Client: The target is an S24 family peptidase from the bacterium Piscirickettsia salmonis, possibly just one domain of it. The binder is a nanobody, and both chains are numbered sequentially as shown.
Target: MRYVWSNAKNVTNKCFATEQKDSSMSPIIPIDSLLIIDPSKEARDGDYILLLVGKNILLRRYLDAGDTKYYELLNPKFDGIKKEMTKKNRILGVTISVELKL
Starting nanobody: QVQLQESGGGLVQTGGSLRLSCKASGRISENSTMAWSRQAPGKQREFVASIILRFGYTYYSGSVKGRFTVSRDNAKETVYLQMNDLKPEDSAVYYCAALVSDVDRGRFRVRRYWGRGTQVTVSS

This is the structural model for those sequences.
Amino acid sequence: MRYVWSNAKNVTNKCFATEQKDSSMSPIIPIDSLLIIDPSKEARDGDYILLLVGKNILLRRYLDAGDTKYYELLNPKFDGIKKEMTKKNRILGVTISVELKL
Amino acid sequence: QVQLQESGGGLVQTGGSLRLSCKASGRISENSTMAWSRQAPGKQREFVASIILRFGYTYYSGSVKGRFTVSRDNAKETVYLQMNDLKPEDSAVYYCAALVSDVDRGRFRVRRYWGRGTQVTVSS
Repeated sequence: MRYVWSNAKNVTNKCFATEQKDSSMSPIIPIDSLLIIDPSKEARDGDYILLLVGKNILLRRYLDAGDTKYYELLNPKFDGIKKEMTKKNRILGVTISVELKL
Repeated sequence: QVQLQESGGGLVQTGGSLRLSCKASGRISENSTMAWSRQAPGKQREFVASIILRFGYTYYSGSVKGRFTVSRDNAKETVYLQMNDLKPEDSAVYYCAALVSDVDRGRFRVRRYWGRGTQVTVSS
């Protein structure tokens, strides 16, 4: 096994790694991509976020249209690509690095 | 160094339950992610479930969602896989994995570790 290093500034001891395990963000972020997540970072428009939907954590693209916030998946094969965020949707962190599996 | 040791596998009838354990030896950060994968003979290893130790957030593959539950102990040194309503297609060697991370001199590091696996056999 090898270490993965991040050049992101202000990396904290709260950051964690997880892996993308479904095709909802394919092909842009493929299955088995290593995700480095910063839970202390505030999401901005266009960020990739780890989002709690129901009891599942999912990787999504965050869109901030001012009064309304959305999340979207990037694989057009899925229904409901873009959805309005509700109070039941919790942002768990912002993706600060993605490492592709080769 | 981290070593992972699975336990709790065995033979069970269809519809039965088993609880697997994975104990980490060595220092494991609570920011680590632990996962279960499985491999049946002649098939590729497939992801089953994961848990982010610090937060307790979980993710399940579609094939086990609603039947399996991953959890952790308070010390965050052991994770469990509770397997309910077992089916013959759940028969496999189950592996524990860890993505262990830390920050070293301002740089984020991740290393993956695998356990040796434990056999689960579900009879008809």
What does the site look like?

Consultant: It joins the target's N-terminal loops to neighboring strands. Phe16, Ala17, Leu34, Ile36, Ile57 and Leu92 form a largely nonpolar surface, Tyr3 and Trp5 add aromatic rings, and Lys14, Lys21, Arg90 and Glu19 bring charge. The nanobody covers this with all three CDRs, CDR3 reaching across the N-terminal loops. Every structure and every binding effect discussed here comes from computation, not from an experiment.

Client: The first mutant has one replacement in CDR2, threonine 58 to serine. What does the threonine do?

Consultant: It only grazes the target's Lys55, Asn56 and Ile57. The replacement is predicted to improve binding, so serine 58 joins the parent. Serine keeps the same light contacts, while the binder's Tyr59 now also rests against the target's Asp22. Those contacts don't really explain the gain; serine's smaller size may help.

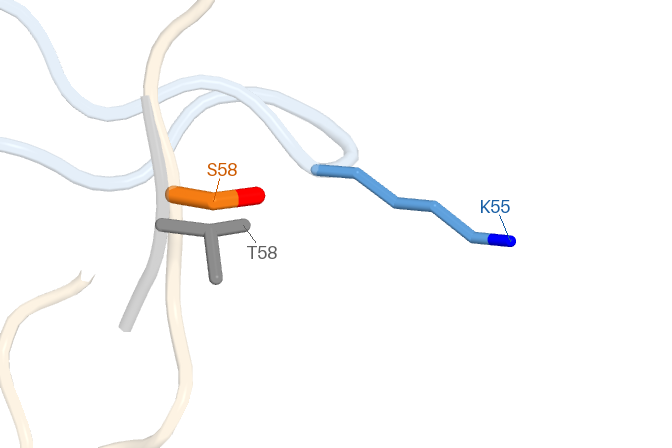
Threonine 58 to serine beside the target's Lys55, with the old side chain gray, the new one orange and the target's residue blue. Throughout, dashed lines are the polar contacts of just the one model drawn; a bond that most other predictions lack is treated as absent in the text.

Client: Next, two replacements together: tyrosine 57 to phenylalanine in CDR2 and valine 103 to proline in CDR3. Tyr57 lies against the target's Leu52, Ile57 and Leu92, and Val103 against Val11 and Thr12.

Consultant: The calculation disfavors this pair, and the parent stays as it was. Phe57 keeps all three of tyrosine's neighbors. Pro103 holds on to Thr12 but exchanges Val11 for Asn13, and the binder's Tyr113 picks up Met1. The contacts give no clear reason, and the two replacements can't be judged separately.

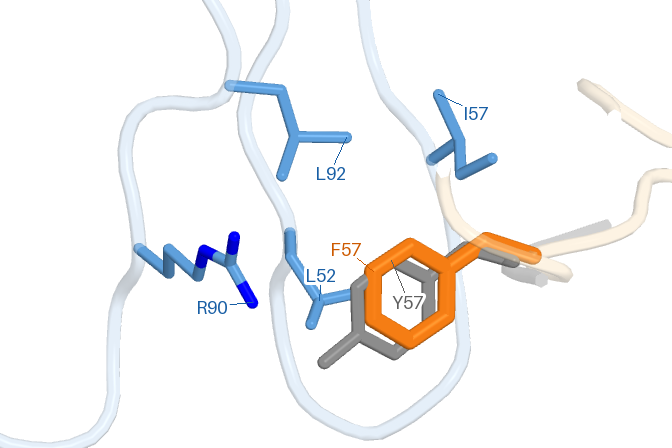
Tyrosine 57 to phenylalanine, with the target's Leu52, Ile57, Arg90 and Leu92.

Client: What about tyrosine 57 to tryptophan on its own, starting from those same contacts with Leu52, Ile57 and Leu92?

Consultant: Here the calculation is neutral: predicted binding is about the same, and the parent keeps its tyrosine. Trp57 covers the same three target residues. Elsewhere, the binder's Arg54 loses a hydrogen bond to the backbone of Lys14, and Tyr59 moves off Asp22. Either large aromatic side chain seems to suit this nonpolar patch.

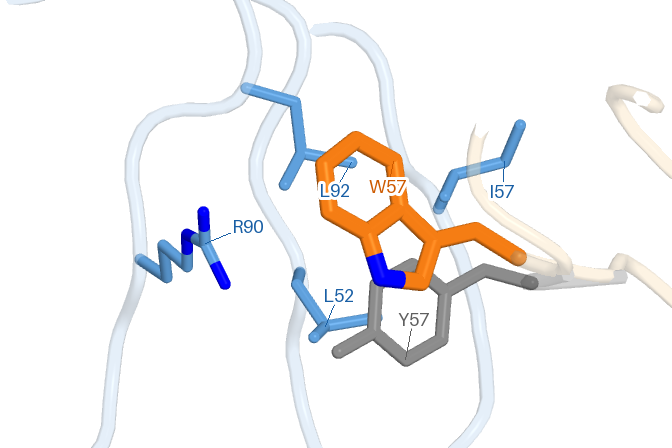
Tyrosine 57 to tryptophan, with the target's Leu52, Ile57, Arg90 and Leu92.

Client: Now two CDR3 arginines: arginine 107 to tyrosine and arginine 112 to leucine. What do they hold?

Consultant: Arg107 lies against the target's Trp5. Arg112 touches Met1 and forms a salt bridge with Glu19. Replacing both is strongly disfavored by the calculation, so the parent is unchanged. Neither new side chain can be placed with confidence, so their contacts can't be described. Leucine has no charge to offer Glu19, which may be part of the loss, though the mutant doesn't separate the two positions.

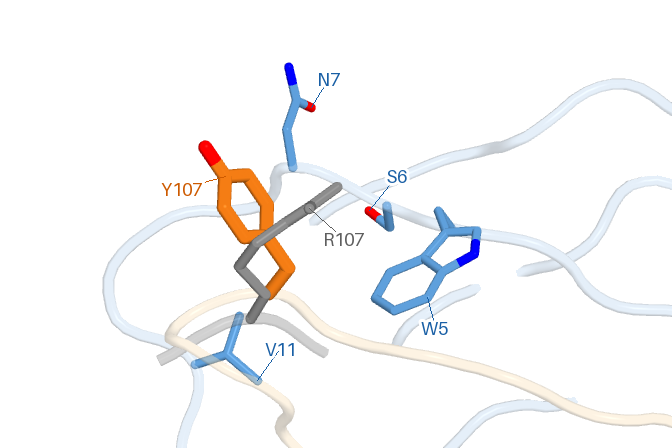
Arginine 107 to tyrosine, with the target's Trp5, Ser6, Asn7 and Val11.

Client: The next mutant pairs threonine 33 to serine in CDR1 with serine 58 back to threonine. Thr33 hydrogen-bonds to the backbone of the target's Ala17, and Ser58 makes only light contacts with Lys55, Asn56 and Ile57.

Consultant: Binding is predicted to be greatly impaired, and the parent stands. Ser33 merely brushes Ala17, with the hydrogen bond gone, and Thr58 still touches Lys55 and Ile57 lightly. The binder's Asn31 also leaves Lys14, although Leu99 gains Ala17 and Leu34. Losing the bond to Ala17 is a plausible cause, but threonine 58 may share the blame.

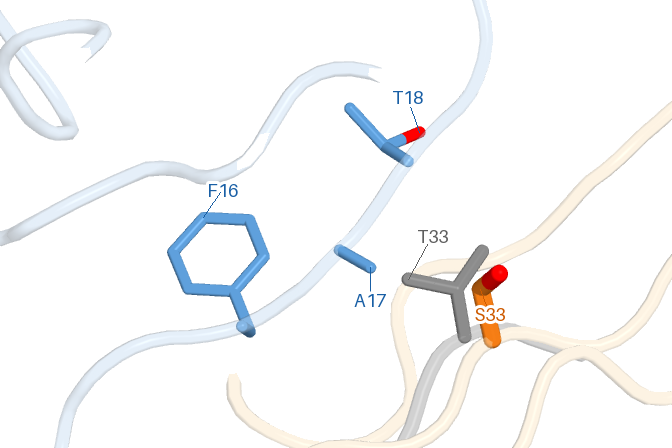
Threonine 33 to serine, with the target's Phe16, Ala17 and Thr18.

Client: Back in CDR3, aspartate 104 to tyrosine comes with arginine 111 to proline. What is there beforehand?

Consultant: Asp104 sits against the target's Trp5. Arg111 packs on Met1 and Tyr3 and hydrogen-bonds to the backbone of Met1. The double mutant is strongly disfavored by the calculation, and the parent is kept. Tyr104 finds no lasting contact, and Pro111 keeps only Met1. The binder's Tyr59 also loses Asp22, and Val103 loses Thr12. Proline's side chain cannot replace arginine's hydrogen bond, which may contribute; the share of each replacement is unknown.

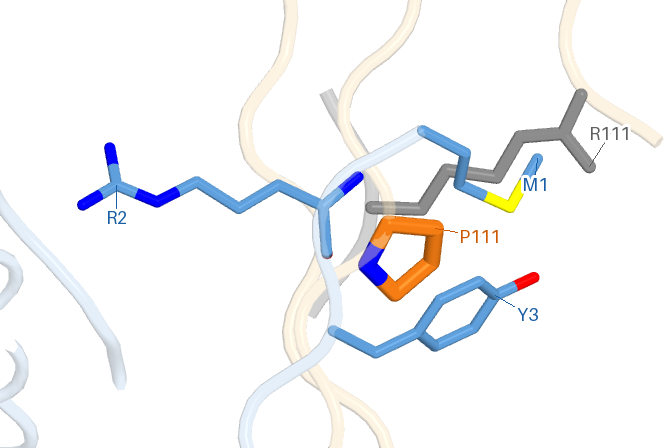
Arginine 111 to proline, with the target's Met1, Arg2 and Tyr3.

Client: Then tyrosine 59 to arginine in CDR2, together with arginine 112 to valine. Tyr59 packs on the target's Lys21 and Asp22 and hydrogen-bonds to Asp22; Arg112 has Met1 and the salt bridge with Glu19.

Consultant: That mutant is predicted to bind far less well, so the parent doesn't change. Arg59 shifts to Ile57 and hydrogen-bonds to the backbone of Glu19. Val112 keeps only a backbone-to-backbone hydrogen bond, with Arg2, and the binder's Lys65 gains one to Asn56. As with leucine at 112, the uncharged side chain leaves Glu19 without its salt bridge, a likely cost, though arginine 59 may matter too.

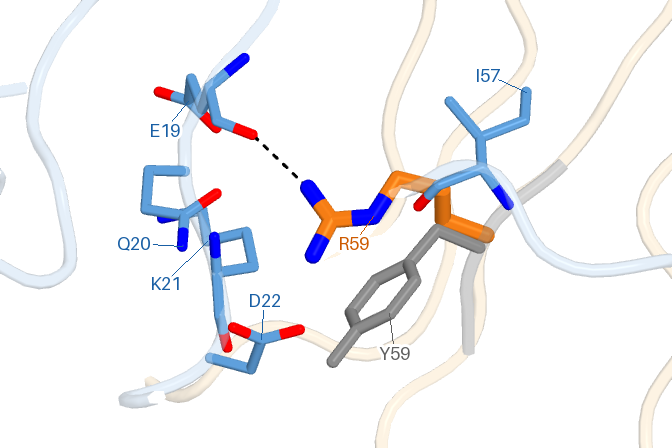
Tyrosine 59 to arginine, with the target's Glu19, Gln20, Lys21, Asp22 and Ile57.

Client: Can position 33 take an aromatic? This mutant has threonine 33 to phenylalanine and arginine 111 to leucine. The threonine bonds to Ala17's backbone; the arginine covers Met1 and Tyr3 and bonds to Met1's backbone.

Consultant: The pair is heavily disfavored by the calculation, and the parent remains. Phe33 lies on the target's Thr18 and Glu19 instead, and Leu111 keeps only Tyr3. The binder's Gln1 gains Met1, but Asn31 loses Lys14, and Arg112 ends up near Arg2, a like charge. Phenylalanine cannot make threonine's side-chain hydrogen bond, and leucine cannot make arginine's, so either loss could contribute.

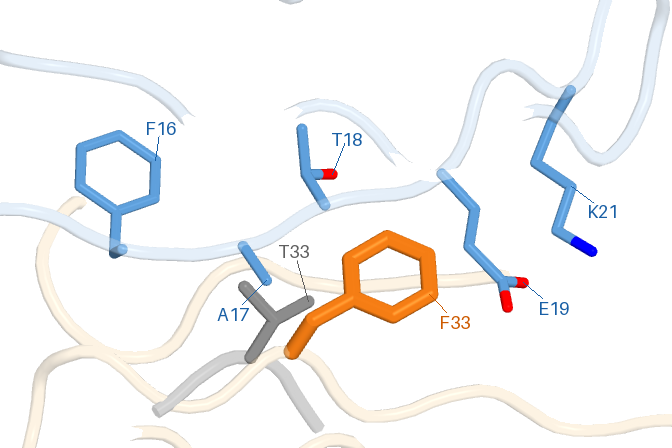
Threonine 33 to phenylalanine, with the target's Phe16, Ala17, Thr18, Glu19 and Lys21.

Client: Suppose tyrosine 59 goes to phenylalanine alone, giving up the hydroxyl that bonds to Asp22 while the ring lies over Lys21 and Asp22.

Consultant: Predicted binding barely moves, and the parent keeps tyrosine. Phe59 still packs on both target residues and loses only the hydrogen bond. In this model, then, the hydroxyl seems to add little.

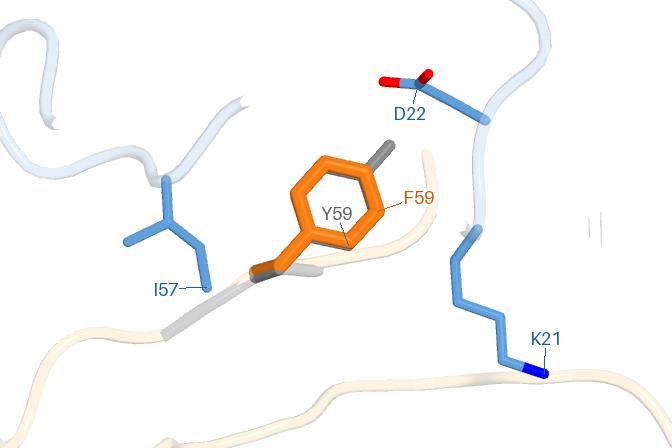
Tyrosine 59 to phenylalanine, with the target's Lys21, Asp22 and Ile57.

Client: Now tryptophan returns at 57, paired with tyrosine 59 to alanine. Tyr57 covers Leu52, Ile57 and Leu92, and Tyr59 has Lys21 and Asp22.

Consultant: The calculation favors this mutant, and it becomes the parent. Trp57 packs on the target's Phe16, Ile57 and Leu92, and Ala59 on Ile57. Ser58 and Ile57 now share a backbone-to-backbone hydrogen bond, the backbone of Tyr60 bonds to Asn56, and Phe55 reaches Pro39. In exchange, Ile52 leaves Ile57, Arg54 loses its bond to Lys14, and Val103 leaves Thr12. Since tryptophan alone is neutral, the gain appears to need alanine 59, alone or in partnership. A small nonpolar side chain may suit the spot by Ile57.

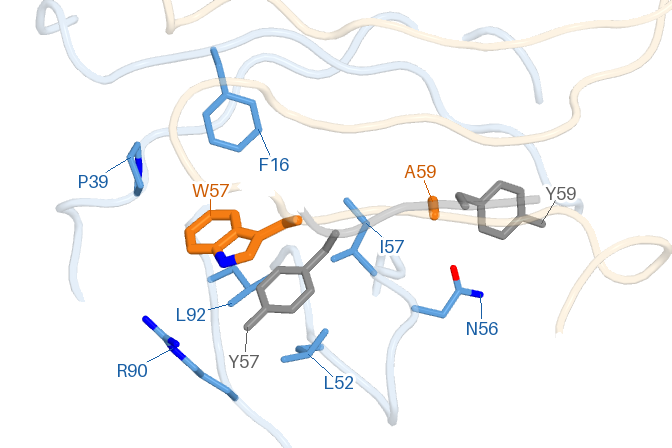
Tyrosine 57 to tryptophan and tyrosine 59 to alanine, with the target's Phe16, Pro39, Leu52, Asn56, Ile57, Arg90 and Leu92.

Client: In CDR3, phenylalanine 108 to arginine is next. What surrounds the phenylalanine?

Consultant: It packs on the target's Cys15, Phe16, Ala17 and Ile36, and its backbone pairs with that of Ser6. Arginine here is predicted to impair binding, so phenylalanine stays in the parent. Arg108 retains only Ile36, and the backbone bond disappears. Nearby, Val103 loses Val11, while Asp104 and Arg109 both lose Trp5; Arg54 does gain Lys14. A charged side chain is probably a poor match for so nonpolar a pocket.

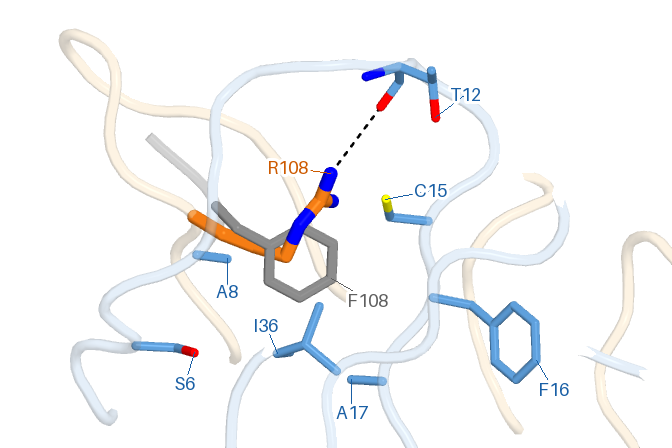
Phenylalanine 108 to arginine, with the target's Ser6, Ala8, Thr12, Cys15, Phe16, Ala17 and Ile36.

Client: Consider threonine 33 to tyrosine with serine 58 to arginine. The threonine still bonds to Ala17's backbone, and Ser58 now has its backbone bond with Ile57.

Consultant: This one is strongly disfavored by the calculation, leaving the parent in place. Tyr33 packs on the target's Thr18 and Glu19, but the bond to Ala17 is lost. Arg58 keeps the backbone bond with Ile57. The loss at Ala17 again looks relevant, as it did with serine and phenylalanine, yet arginine 58 can't be cleared.

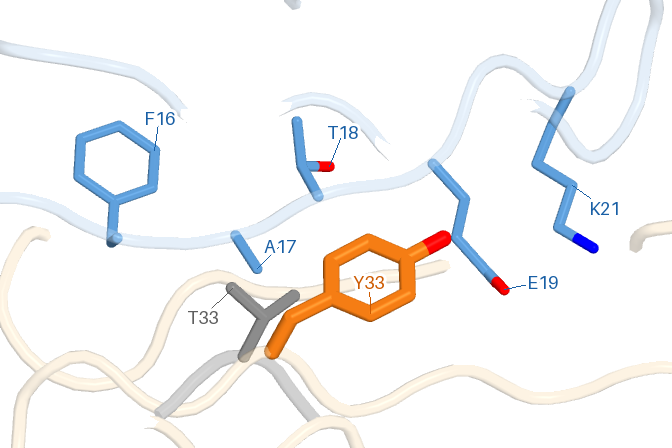
Threonine 33 to tyrosine, with the target's Phe16, Ala17, Thr18, Glu19 and Lys21.

Client: Next, isoleucine 52 to asparagine and serine 58 to threonine, both in CDR2. Ile52 lies against Phe16, and Ser58 pairs with the backbone of Ile57.

Consultant: Predicted binding is badly impaired, and the parent holds. Asn52 still touches Phe16, but Thr58 only skims Ile57 and loses the backbone bond. The binder's Asp104 leaves Trp5, Arg111 leaves Met1, and Arg54 comes near the like-charged Lys14. Arg112 gains a backbone bond with Arg2. Polar asparagine may suit Phe16 less well than isoleucine, though the result belongs to the pair.

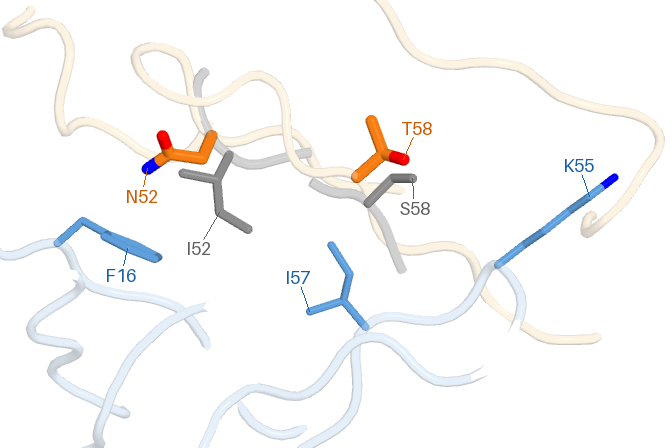
Isoleucine 52 to asparagine and serine 58 to threonine, with the target's Phe16, Lys55 and Ile57.

Client: Position 108 again: phenylalanine 108 to leucine, with tyrosine 113 to leucine. Phe108 has Cys15, Phe16, Ala17, Ile36 and the backbone bond with Ser6, whereas Tyr113 just grazes Met1.

Consultant: This pair is predicted to improve binding, and both leucines enter the parent. Leu108 keeps the bond with Ser6 and packs on the target's Ser6, Val11, Phe16 and Ile36; Leu113 has no lasting contact. Leu99 gains Ala17, Val100 gains Tyr3, and Asp102 hydrogen-bonds to Tyr3. Against that, Asp104 loses Trp5 and Arg111 loses its bond to Met1. Leucine keeps position 108 nonpolar, which probably helps, but the gain isn't assigned to either replacement.

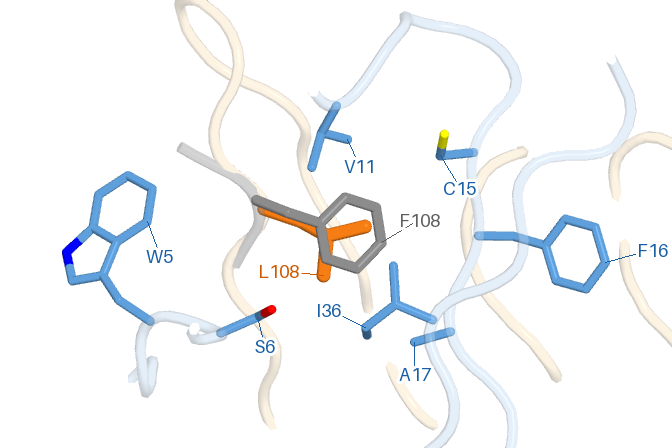
Phenylalanine 108 to leucine, with the target's Trp5, Ser6, Val11, Cys15, Phe16, Ala17 and Ile36.

Client: What if leucine 99, which packs on Ala17, Thr18 and Glu19, becomes glycine?

Consultant: The calculation strongly disfavors it, and leucine stays in the parent. The model can't place Gly99 confidently. Glycine has no side chain to cover those target residues, a likely reason for the loss, and here a single replacement accounts for the whole effect.

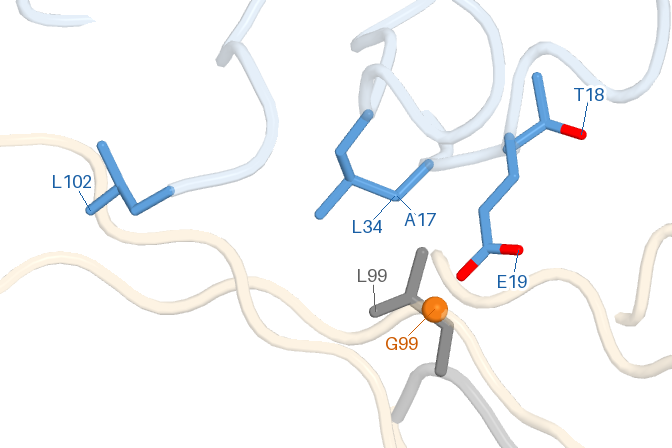
Leucine 99 to glycine, with the target's Ala17, Thr18, Glu19, Leu34 and Leu102.

Client: And isoleucine 52 to phenylalanine alone, where the isoleucine rests on Phe16?

Consultant: Binding is predicted to suffer greatly, so the parent retains isoleucine. Phe52 still packs on Phe16, but the binder's Phe55 loses Phe16 and Pro39, and Ala59 loses Ile57. Ser101 gains Phe16 and a hydrogen bond to Ala17's backbone, evidently without compensating. The larger ring may crowd its CDR2 neighbors.

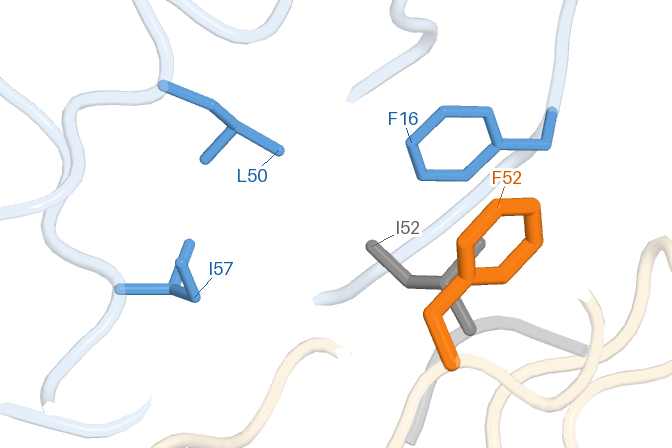
Isoleucine 52 to phenylalanine, with the target's Phe16, Leu50 and Ile57.

Client: Try tryptophan 57 to isoleucine with arginine 109 to lysine. Trp57 covers Phe16, Ile57 and Leu92, and Arg109 covers Tyr3 and Trp5.

Consultant: Together they are strongly disfavored by the calculation, and the parent is retained. Ile57 of the binder reaches the target's Leu52, Ile57 and Leu92 but not Phe16, and Lys109 keeps only Trp5. Asn31 also loses Phe16, Phe55 trades Pro39 for Leu92, and Ser58 loses its backbone bond. Lys65 gains Asn56, and Ser101 gains Ala17. Isoleucine is smaller than tryptophan and not aromatic, which may cost coverage; lysine's part is unresolved.

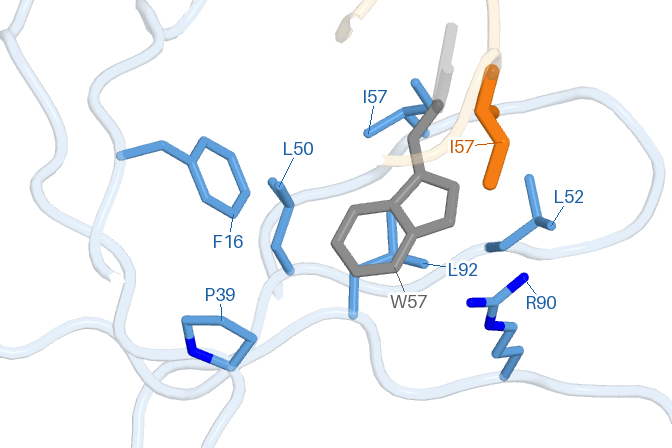
Tryptophan 57 to isoleucine, with the target's Phe16, Pro39, Leu50, Leu52, Ile57, Arg90 and Leu92.

Client: Last, tryptophan 57 to phenylalanine with serine 58 to threonine, from the same contacts at 57 and the backbone bond at 58.

Consultant: The mutant is predicted to bind much more weakly, and the parent is unchanged. Phe57 keeps Ile57 and Leu92 but not Phe16, while Thr58 keeps its backbone bond. Asn31 loses Phe16, Ala59 loses Ile57, and Tyr60 loses Asn56; Ser101 and Val103 gain Ala17 and Thr12. Phenylalanine's smaller ring may cover less, but threonine 58 could also contribute.

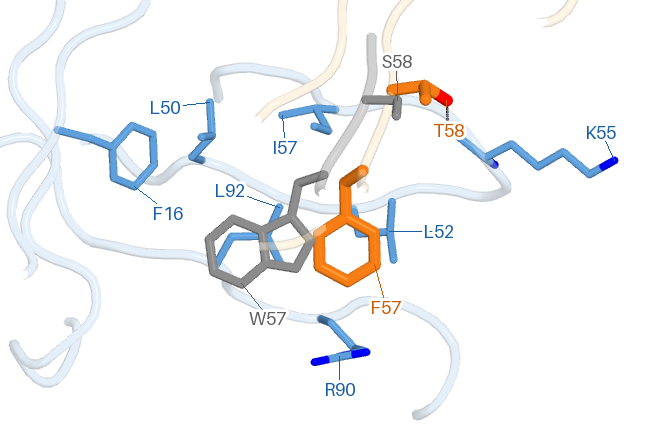
Tryptophan 57 to phenylalanine and serine 58 to threonine, with the target's Phe16, Leu50, Leu52, Lys55, Ile57, Arg90 and Leu92.

Client: Which design is best overall?

Consultant: The one carrying tryptophan 57, serine 58, alanine 59, leucine 108 and leucine 113. The calculation strongly favors it over the starting nanobody.
Best design: QVQLQESGGGLVQTGGSLRLSCKASGRISENSTMAWSRQAPGKQREFVASIILRFGWSAYSGSVKGRFTVSRDNAKETVYLQMNDLKPEDSAVYYCAALVSDVDRGRLRVRRLWGRGTQVTVSS

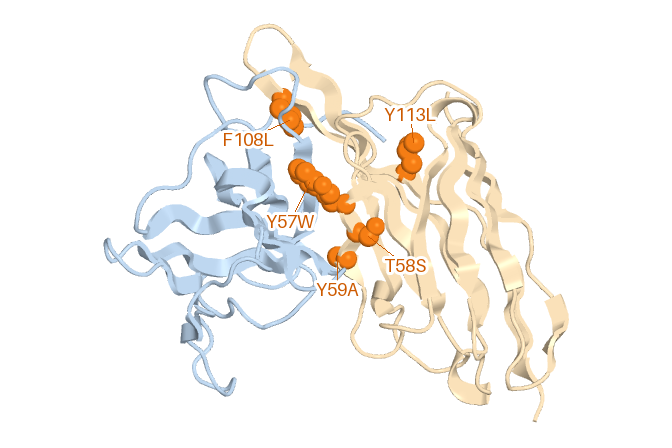
The whole final complex, target pale blue and binder pale orange, with the side chains that differ from the start as orange spheres.

Client: So what does this target want from a binder?

Consultant: The predictions favor nonpolar side chains of the right size over its nonpolar surface. Leucine 99 and isoleucine 52 have the clearest support: glycine at 99 and phenylalanine at 52 each do great harm alone. At 108 they favor a nonpolar residue and disfavor arginine; leucine looks good there, but was tried only alongside leucine 113.

At 57, tyrosine and tryptophan score alike in the early parent, and tryptophan works well beside alanine 59. Phenylalanine and isoleucine fare worse, though always with a second replacement. Position 59 tolerates phenylalanine and accepts alanine next to tryptophan 57; arginine appears only in a poor pair. Serine is favored over threonine at 58 in the one direct comparison.

Keep threonine 33 for its bond to Ala17, and arginine 112 for its salt bridge with Glu19. Arginines 107, 109 and 111, near Met1, Tyr3 and Trp5, also look worth keeping. Support for all five is less certain, because each was replaced only in combination. Above all, avoid charge in the pocket around Phe16 and Ile36, lost side-chain coverage at 99, and extra bulk at 52.